# Substitutions at a nanobody interface with a Cellulomonas YbjN domain-containing protein

Target sequence: MSTTDLRARVASFFEAREWVVEAAEDPSLMLLHTTDDEAQPWPVLVHVNDEPAGVRIFSVLPDDVPAEHRAAVVELLALINYGLLSGAVEIDLEDGEVRARTGIEIGEAELDDAAFDALLEAALITNLALMDTAWDALHDVAAGRSDAASAAAQIDF

Starting nanobody sequence: QVQLQESGGGLVQPGGSLRLSCAASGSISSLLYVGWYRQAPGKQREQVATIIFTGSTTYADSVKGRFTISRDNAKNTVYLQMNSLKPEDTAVYYCNARYVVFDPDERHSWGQGTQVTVSS

Folding the sequences together gives this model.
Amino acid sequence: MSTTDLRARVASFFEAREWVVEAAEDPSLMLLHTTDDEAQPWPVLVHVNDEPAGVRIFSVLPDDVPAEHRAAVVELLALINYGLLSGAVEIDLEDGEVRARTGIEIGEAELDDAAFDALLEAALITNLALMDTAWDALHDVAAGRSDAASAAAQIDF
Amino acid sequence: QVQLQESGGGLVQPGGSLRLSCAASGSISSLLYVGWYRQAPGKQREQVATIIFTGSTTYADSVKGRFTISRDNAKNTVYLQMNSLKPEDTAVYYCNARYVVFDPDERHSWGQGTQVTVSS
């Protein structure tokens, strides 16, 4: 399946669920939002890859972690990620960007529309829940207001 | 990559107000987010306020209720309205843009900064 075909299928999934899909200059990326912006004060990106065929969803924390607090955030992410059934919250140590990543790996699978939509919906729900649930802990540790263990103890997954 | 130019800094008394502007050389509506960071002498750069492409905003706890970020897409400009200023707000304020790319080397641009000084 070409990236163009997979991209169209992903866009149709989100539009059917009343998400607004906005194009990016990079054709592998889409910007996503709902009309209720108060629920999600963070940007959501979708990346469509061709080989292997797959879709990745990113909720991006719109504040980079300052260098002095990145080690504590790394510890927090290790505590969070060990307990997850799927997905991860990750940090780029070069600039301090934190993001929640989920997705589906399609590869050579032949998925009918119902199976594709079910998998992508599960990945989306998990992604938004990851960022929403970790939001306060991420900000507390990134700001130096809490250590990783204390912040992780406040998260109810 | 857009170029970012901050303006509007200066000397102000405690309790006063300033409005910072960040003028971009290109469209800000296509950016993932734009934000204001600040760096006081001897401290790390910290987030102050961010506005994402949808218009939603986030704020550092220390500025909530006092600072407001906004944007004007037609002018490619992001603003930081700073009210009830305190001496602790003294810093160089930087504008930061996050592009819609994966490559971390191309992910951000920073302005040169504008000095805000709050003192009697």

The site on the target, a YbjN domain-containing protein from Cellulomonas, combined a largely nonpolar surface (L29, L31, P41, P43, L45, F58, V60, P62) with an acidic flank (D63, D64, D92, D95, E97). All structures and binding outcomes described here were computed rather than measured. Both chains are numbered sequentially, without an antibody numbering scheme. Each substitution was made in the binder, on the best design so far, termed the running best.

## L32V

Benchmarked against the running best, initially the starting design, L32V ranked lower for predicted binding. In CDR1, leucine had packed against target P43, L45 and V60. The shorter valine no longer reached V60, suggesting that this nonpolar patch needed the longer side chain.

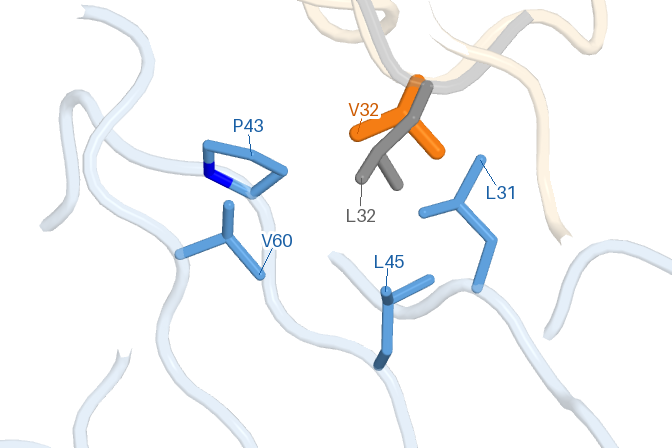
L32V beside target P43, L45 and V60, with the old side chain in gray, the new in orange and target residues in blue. Here and below, any dashes link polar atoms that lie close in one sampled model; some don't hold up in repeat predictions, and the text doesn't count them.

## R98G

The R98G variant was predicted to associate far less readily than the running best. This CDR3 arginine had formed a salt bridge with target E97, and with glycine no reliable complex emerged. Both the lost charge and added backbone flexibility may have contributed.

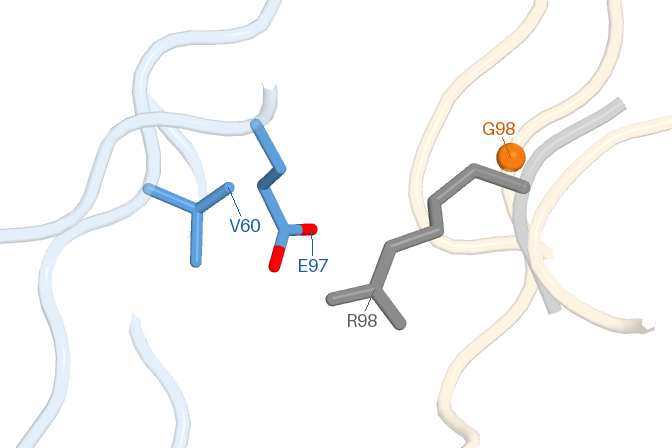
R98G with target V60 and E97.

## F53H

F53H brought a gain in predicted affinity and became the running best. Both rings at this CDR2 position lay against target L31, H33 and P43, so the contacts did not explain the gain. The smaller, more polar histidine may have better suited a partly polar surface.

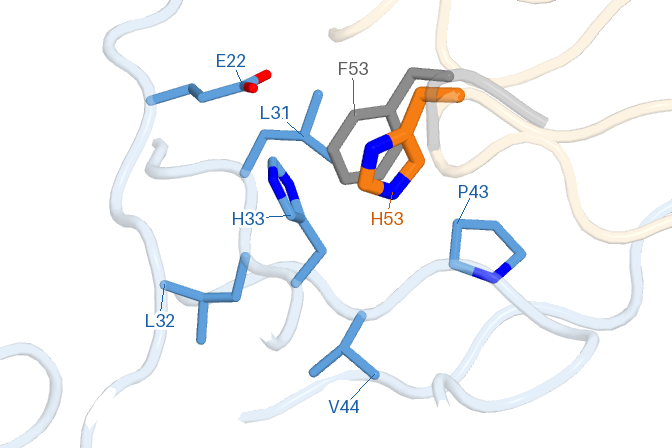
F53H among target L31, H33 and P43.

## F102L

Against the running best, F102L ranked higher for predicted binding and was carried forward with F53H. Leucine retained the contacts that this CDR3 phenylalanine had made with target L29, H47 and F58. An aromatic ring thus appeared unnecessary, and a flexible aliphatic chain perhaps fitted more comfortably.

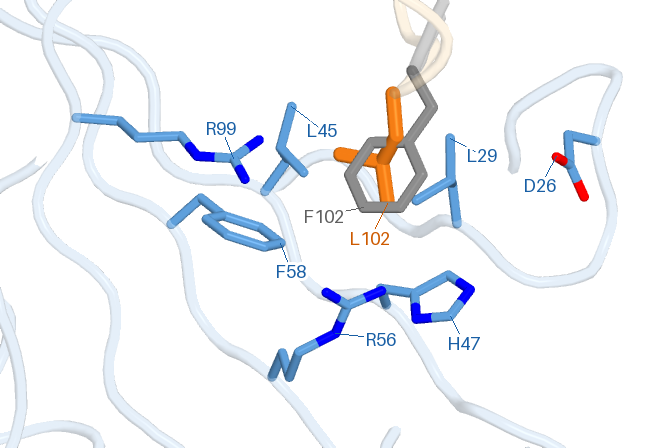
F102L facing target L29, H47 and F58.

## L102V

The L102V variant was expected to associate less readily than the running best. Valine only grazed target L29 and F58 and lost H47. It was probably too short for the space that leucine had filled, and leucine was retained.

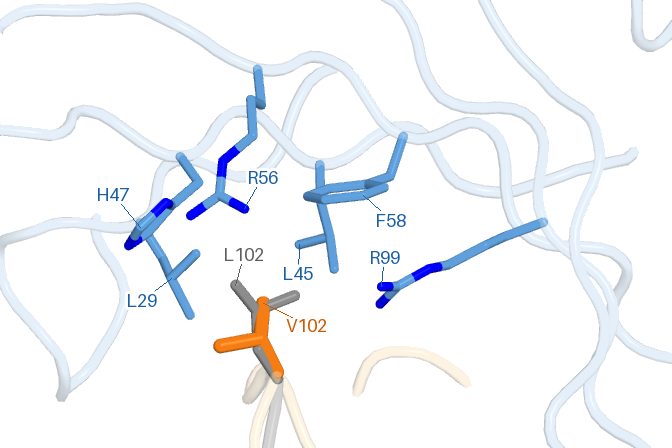
L102V near target L29, H47 and F58.

## T58V

T58V left predicted affinity about unchanged and was not adopted. In CDR2, threonine had hydrogen-bonded to target D63 and packed on W135. Valine, similar in shape but lacking the hydroxyl, kept W135 and added P41, so nonpolar contact may have offset the lost bond.

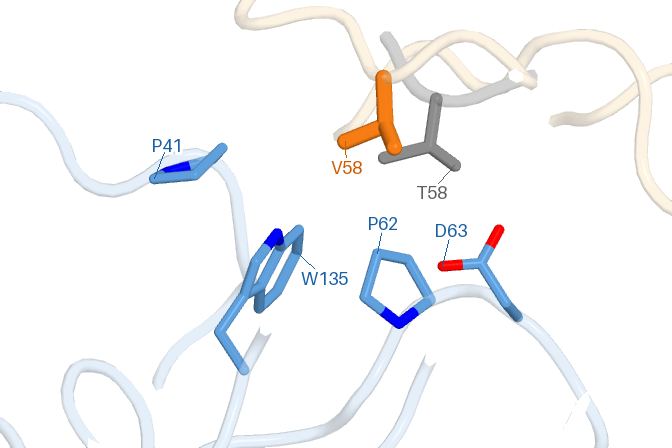
T58V with target P41, D63 and W135.

## L32H

Relative to the running best, L32H ranked far lower for predicted binding. Leucine had rested on target P43, L45 and V60, whereas the histidine variant could not be placed with confidence. A rigid, polar ring presumably suited this hydrophobic patch poorly.

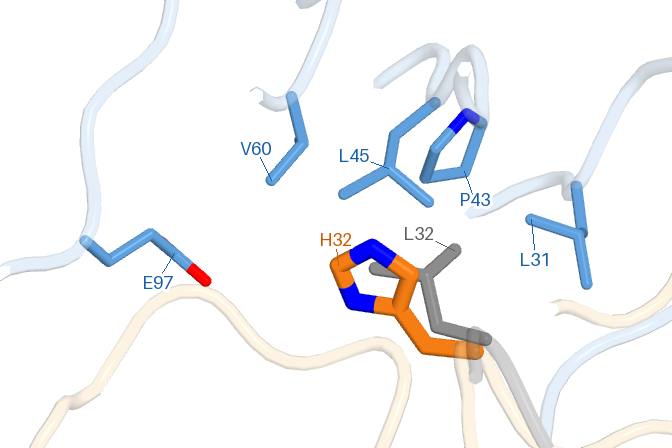
L32H beside target P43, L45 and V60.

## R107Q

The R107Q variant was modelled as associating far less readily than the running best. This CDR3 arginine had formed salt bridges with target D92, D95 and E97, despite lying near the positively charged target R99. Neutral glutamine only brushed D95 and E97, implying that the acidic cluster called for a long, cationic partner.

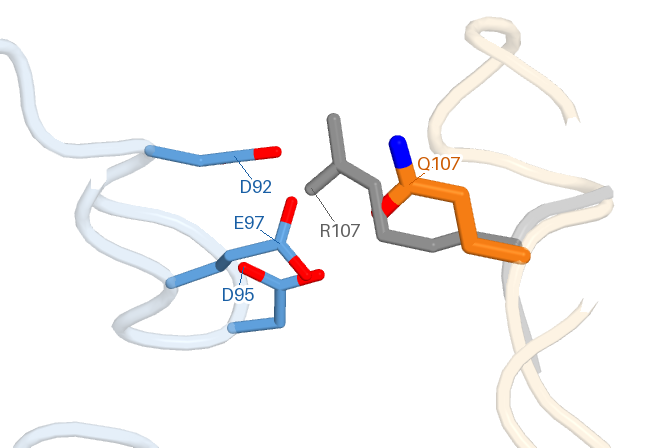
R107Q facing target D92, D95 and E97.

## R98I

R98I produced a large loss in predicted affinity. Isoleucine could not replace the salt bridge to target E97, and the complex was again unresolved. Since a bulky hydrophobic residue fared as poorly as glycine, arginine's charge and reach seemed more important than flexibility or bulk alone.

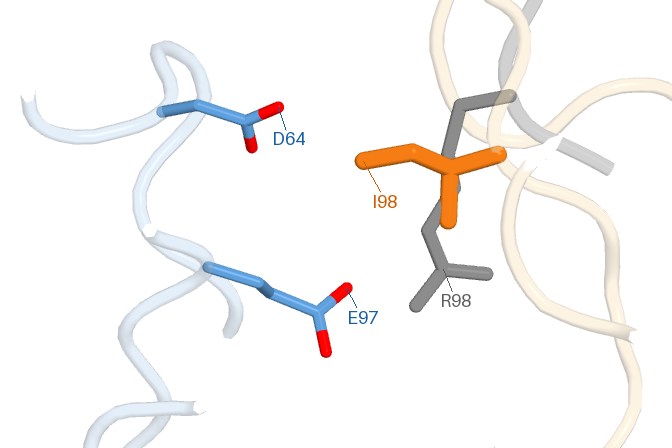
R98I with target D64 and E97.

## H53F

Benchmarked against the running best, the reversion H53F ranked lower for predicted binding. Phenylalanine kept the packing on target L31, H33 and P43 and also reached E22, although binder I52 lost target P41. The preference for histidine therefore held with binder L102 present, and the added contact brought no net benefit.

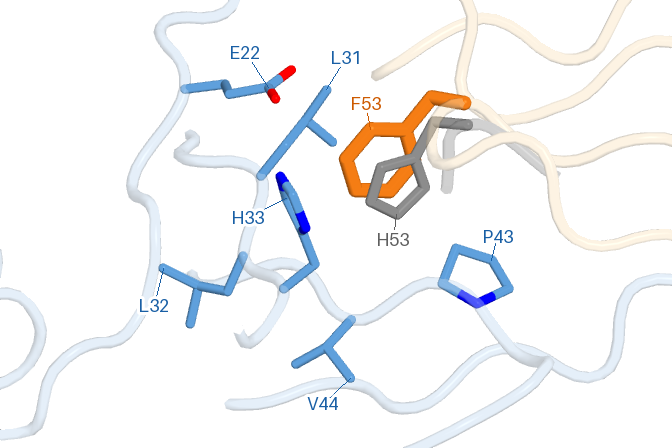
H53F among target E22, L31, H33 and P43.

## I52N

The I52N variant was predicted to associate far less readily than the running best. In CDR2, isoleucine had packed against target P41, W42, P43 and P62. Asparagine made only marginal contact with P41 through P43, and binder T50 also lost its hold on target P62. These rings probably offered little to a polar amide.

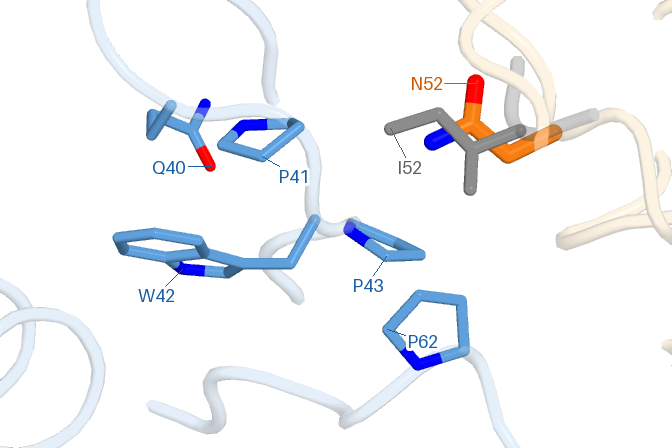
I52N against target P41, W42, P43 and P62.

## P104Y

P104Y gave a loss in predicted affinity. The CDR3 proline had scarcely met target D92, whereas tyrosine packed on E94 and D95. Proline may have helped to shape the loop, or the aromatic ring may have shielded these carboxylates from water unfavorably.

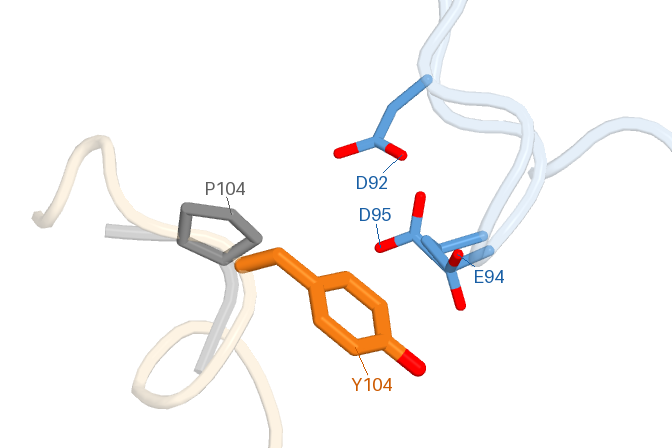
P104Y near target D92, E94 and D95.

## H108L

Against the running best, H108L ranked far lower for predicted binding. This CDR3 histidine had only lightly touched target D64 and D95, and leucine made no persistent contact. Elsewhere, packing shifted, with binder L32 losing target L45. The direct contacts hardly explained so large an effect, but histidine may have supported the loop's position beside the acidic flank.

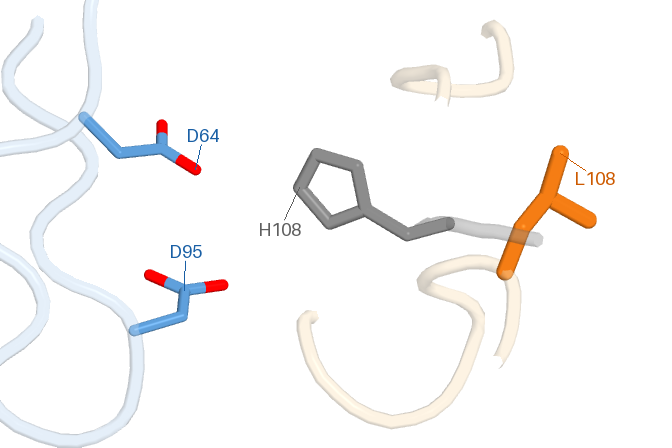
H108L with target D64 and D95.

## Y33V

The Y33V variant was expected to associate about as readily as the running best and was not retained. In CDR1, tyrosine had packed on target P62 and hydrogen-bonded to D64, while valine merely skimmed P43 and P62. Binder framework residues Y37 and Q47 gained hydrogen bonds to target D64, possibly compensating.

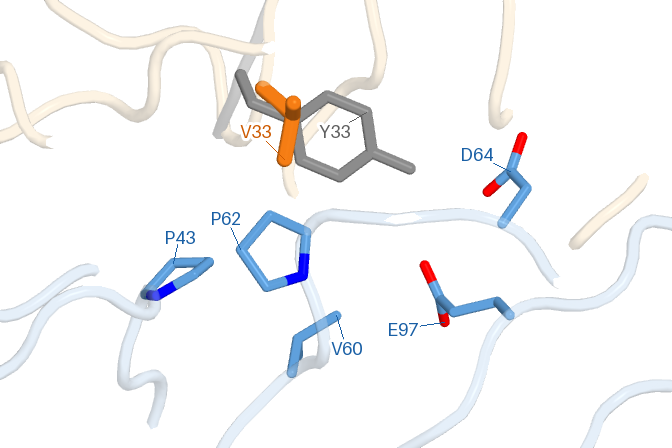
Y33V near target P43, P62 and D64.

## Y33A

Y33A caused little change in predicted affinity, and the running best stood. Alanine gave up tyrosine's contacts with target P62 and D64, while neighboring interactions rearranged, binder T58 now packing on P62. Tyrosine thus appeared to contribute little that its neighbors could not replace.

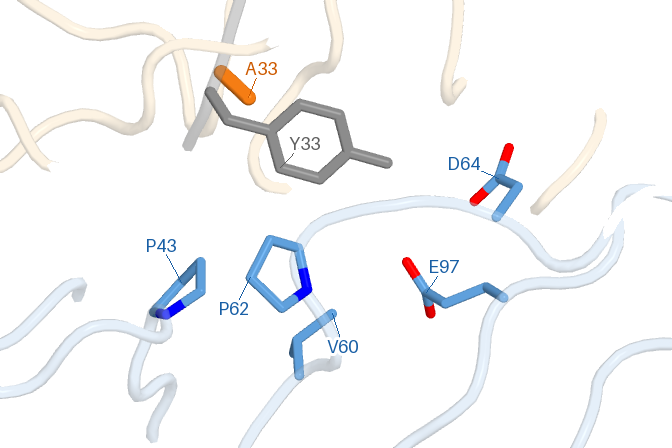
Y33A near target P62 and D64.

## S30V

Relative to the running best, S30V ranked lower for predicted binding. The CDR1 serine had no stable target contact, and valine made glancing ones with target E22, A23, A24 and L31. Binder T58 lost its hydrogen bond to target D63 and binder L102 its packing on target F58, so the added bulk may have nudged the nanobody out of position.

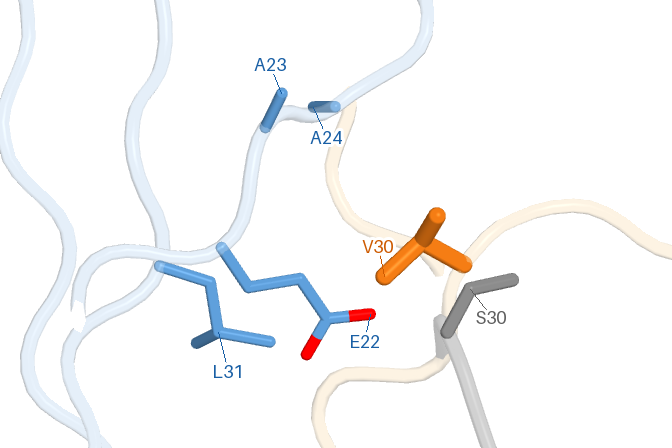
S30V beside target E22, A23, A24 and L31.

## T54L

The T54L variant was modelled as associating less readily than the running best. Both threonine and leucine at this CDR2 position packed on target H33, leaving the decline unexplained by contacts. A small polar residue may simply have suited the loop better.

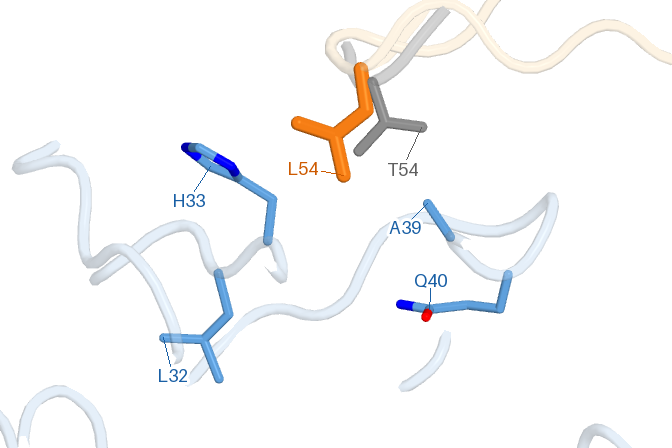
T54L beside target H33.

## Y33M

Y33M yielded a gain in predicted affinity and became the running best. Methionine gave up tyrosine's hydrogen bond to target D64 but packed on both P43 and P62. Binder Y37 and Q47 gained hydrogen bonds to target D64, while binder T50 lost its contacts with P62. Similar framework bonds had accompanied valine without benefit, so the gain more plausibly came from a long, flexible side chain reaching both prolines.

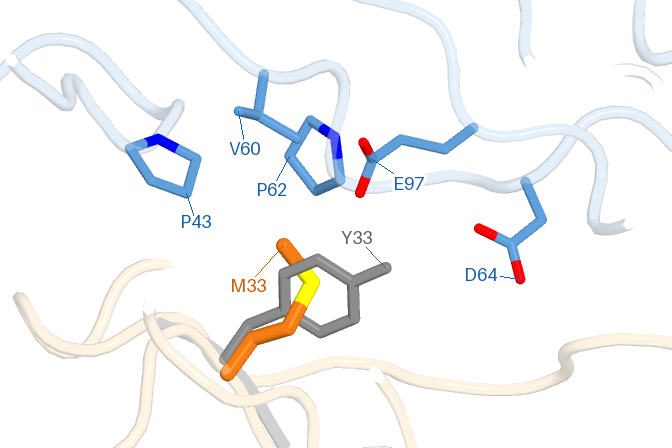
Y33M with target P43, P62 and D64.

## The final design and the target's preferences

The best design overall was Y33M/F53H/F102L, which ranked far above the starting nanobody for predicted binding and had a confidently modelled interface.

Final nanobody sequence: QVQLQESGGGLVQPGGSLRLSCAASGSISSLLMVGWYRQAPGKQREQVATIIHTGSTTYADSVKGRFTISRDNAKNTVYLQMNSLKPEDTAVYYCNARYVVLDPDERHSWGQGTQVTVSS

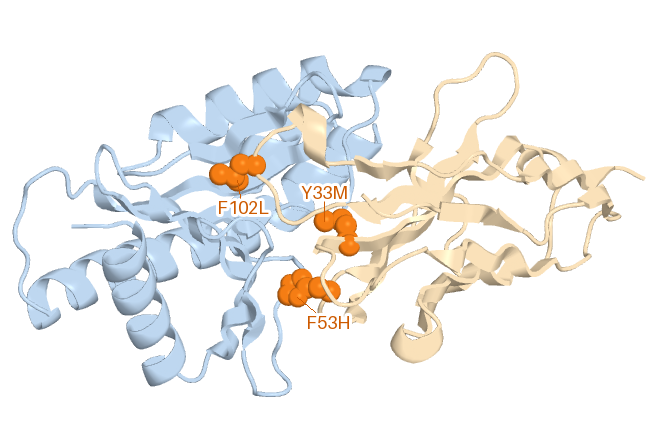
The final complex, with the target in pale blue, the binder in pale orange and the side chains of Y33M/F53H/F102L as orange spheres.

On the target's nonpolar surface, the predictions favored aliphatic binder side chains with sufficient reach: L32 against target P43 and L45, M33 across P43 and P62, I52 against P41 through P43 and P62, and L102 against L29, H47 and F58. Histidine was preferred to phenylalanine at binder position 53, while position 58 tolerated threonine or valine.

On the acidic flank, they favored arginine at binder positions 98 and 107. In the final model, R98 paired with target D64 and E97, and R107 with D92, D95 and E97. Binder H108, finally hydrogen-bonded to target D95, was also worth preserving.

The predictions argued against removing either arginine, replacing H108 with leucine, placing polar residues at binder positions 32 or 52, and shortening positions 32 or 102 to valine. Bulkier hydrophobic or aromatic residues at binder positions 30, 54 and 104 were also disfavored, even where they touched more of the target.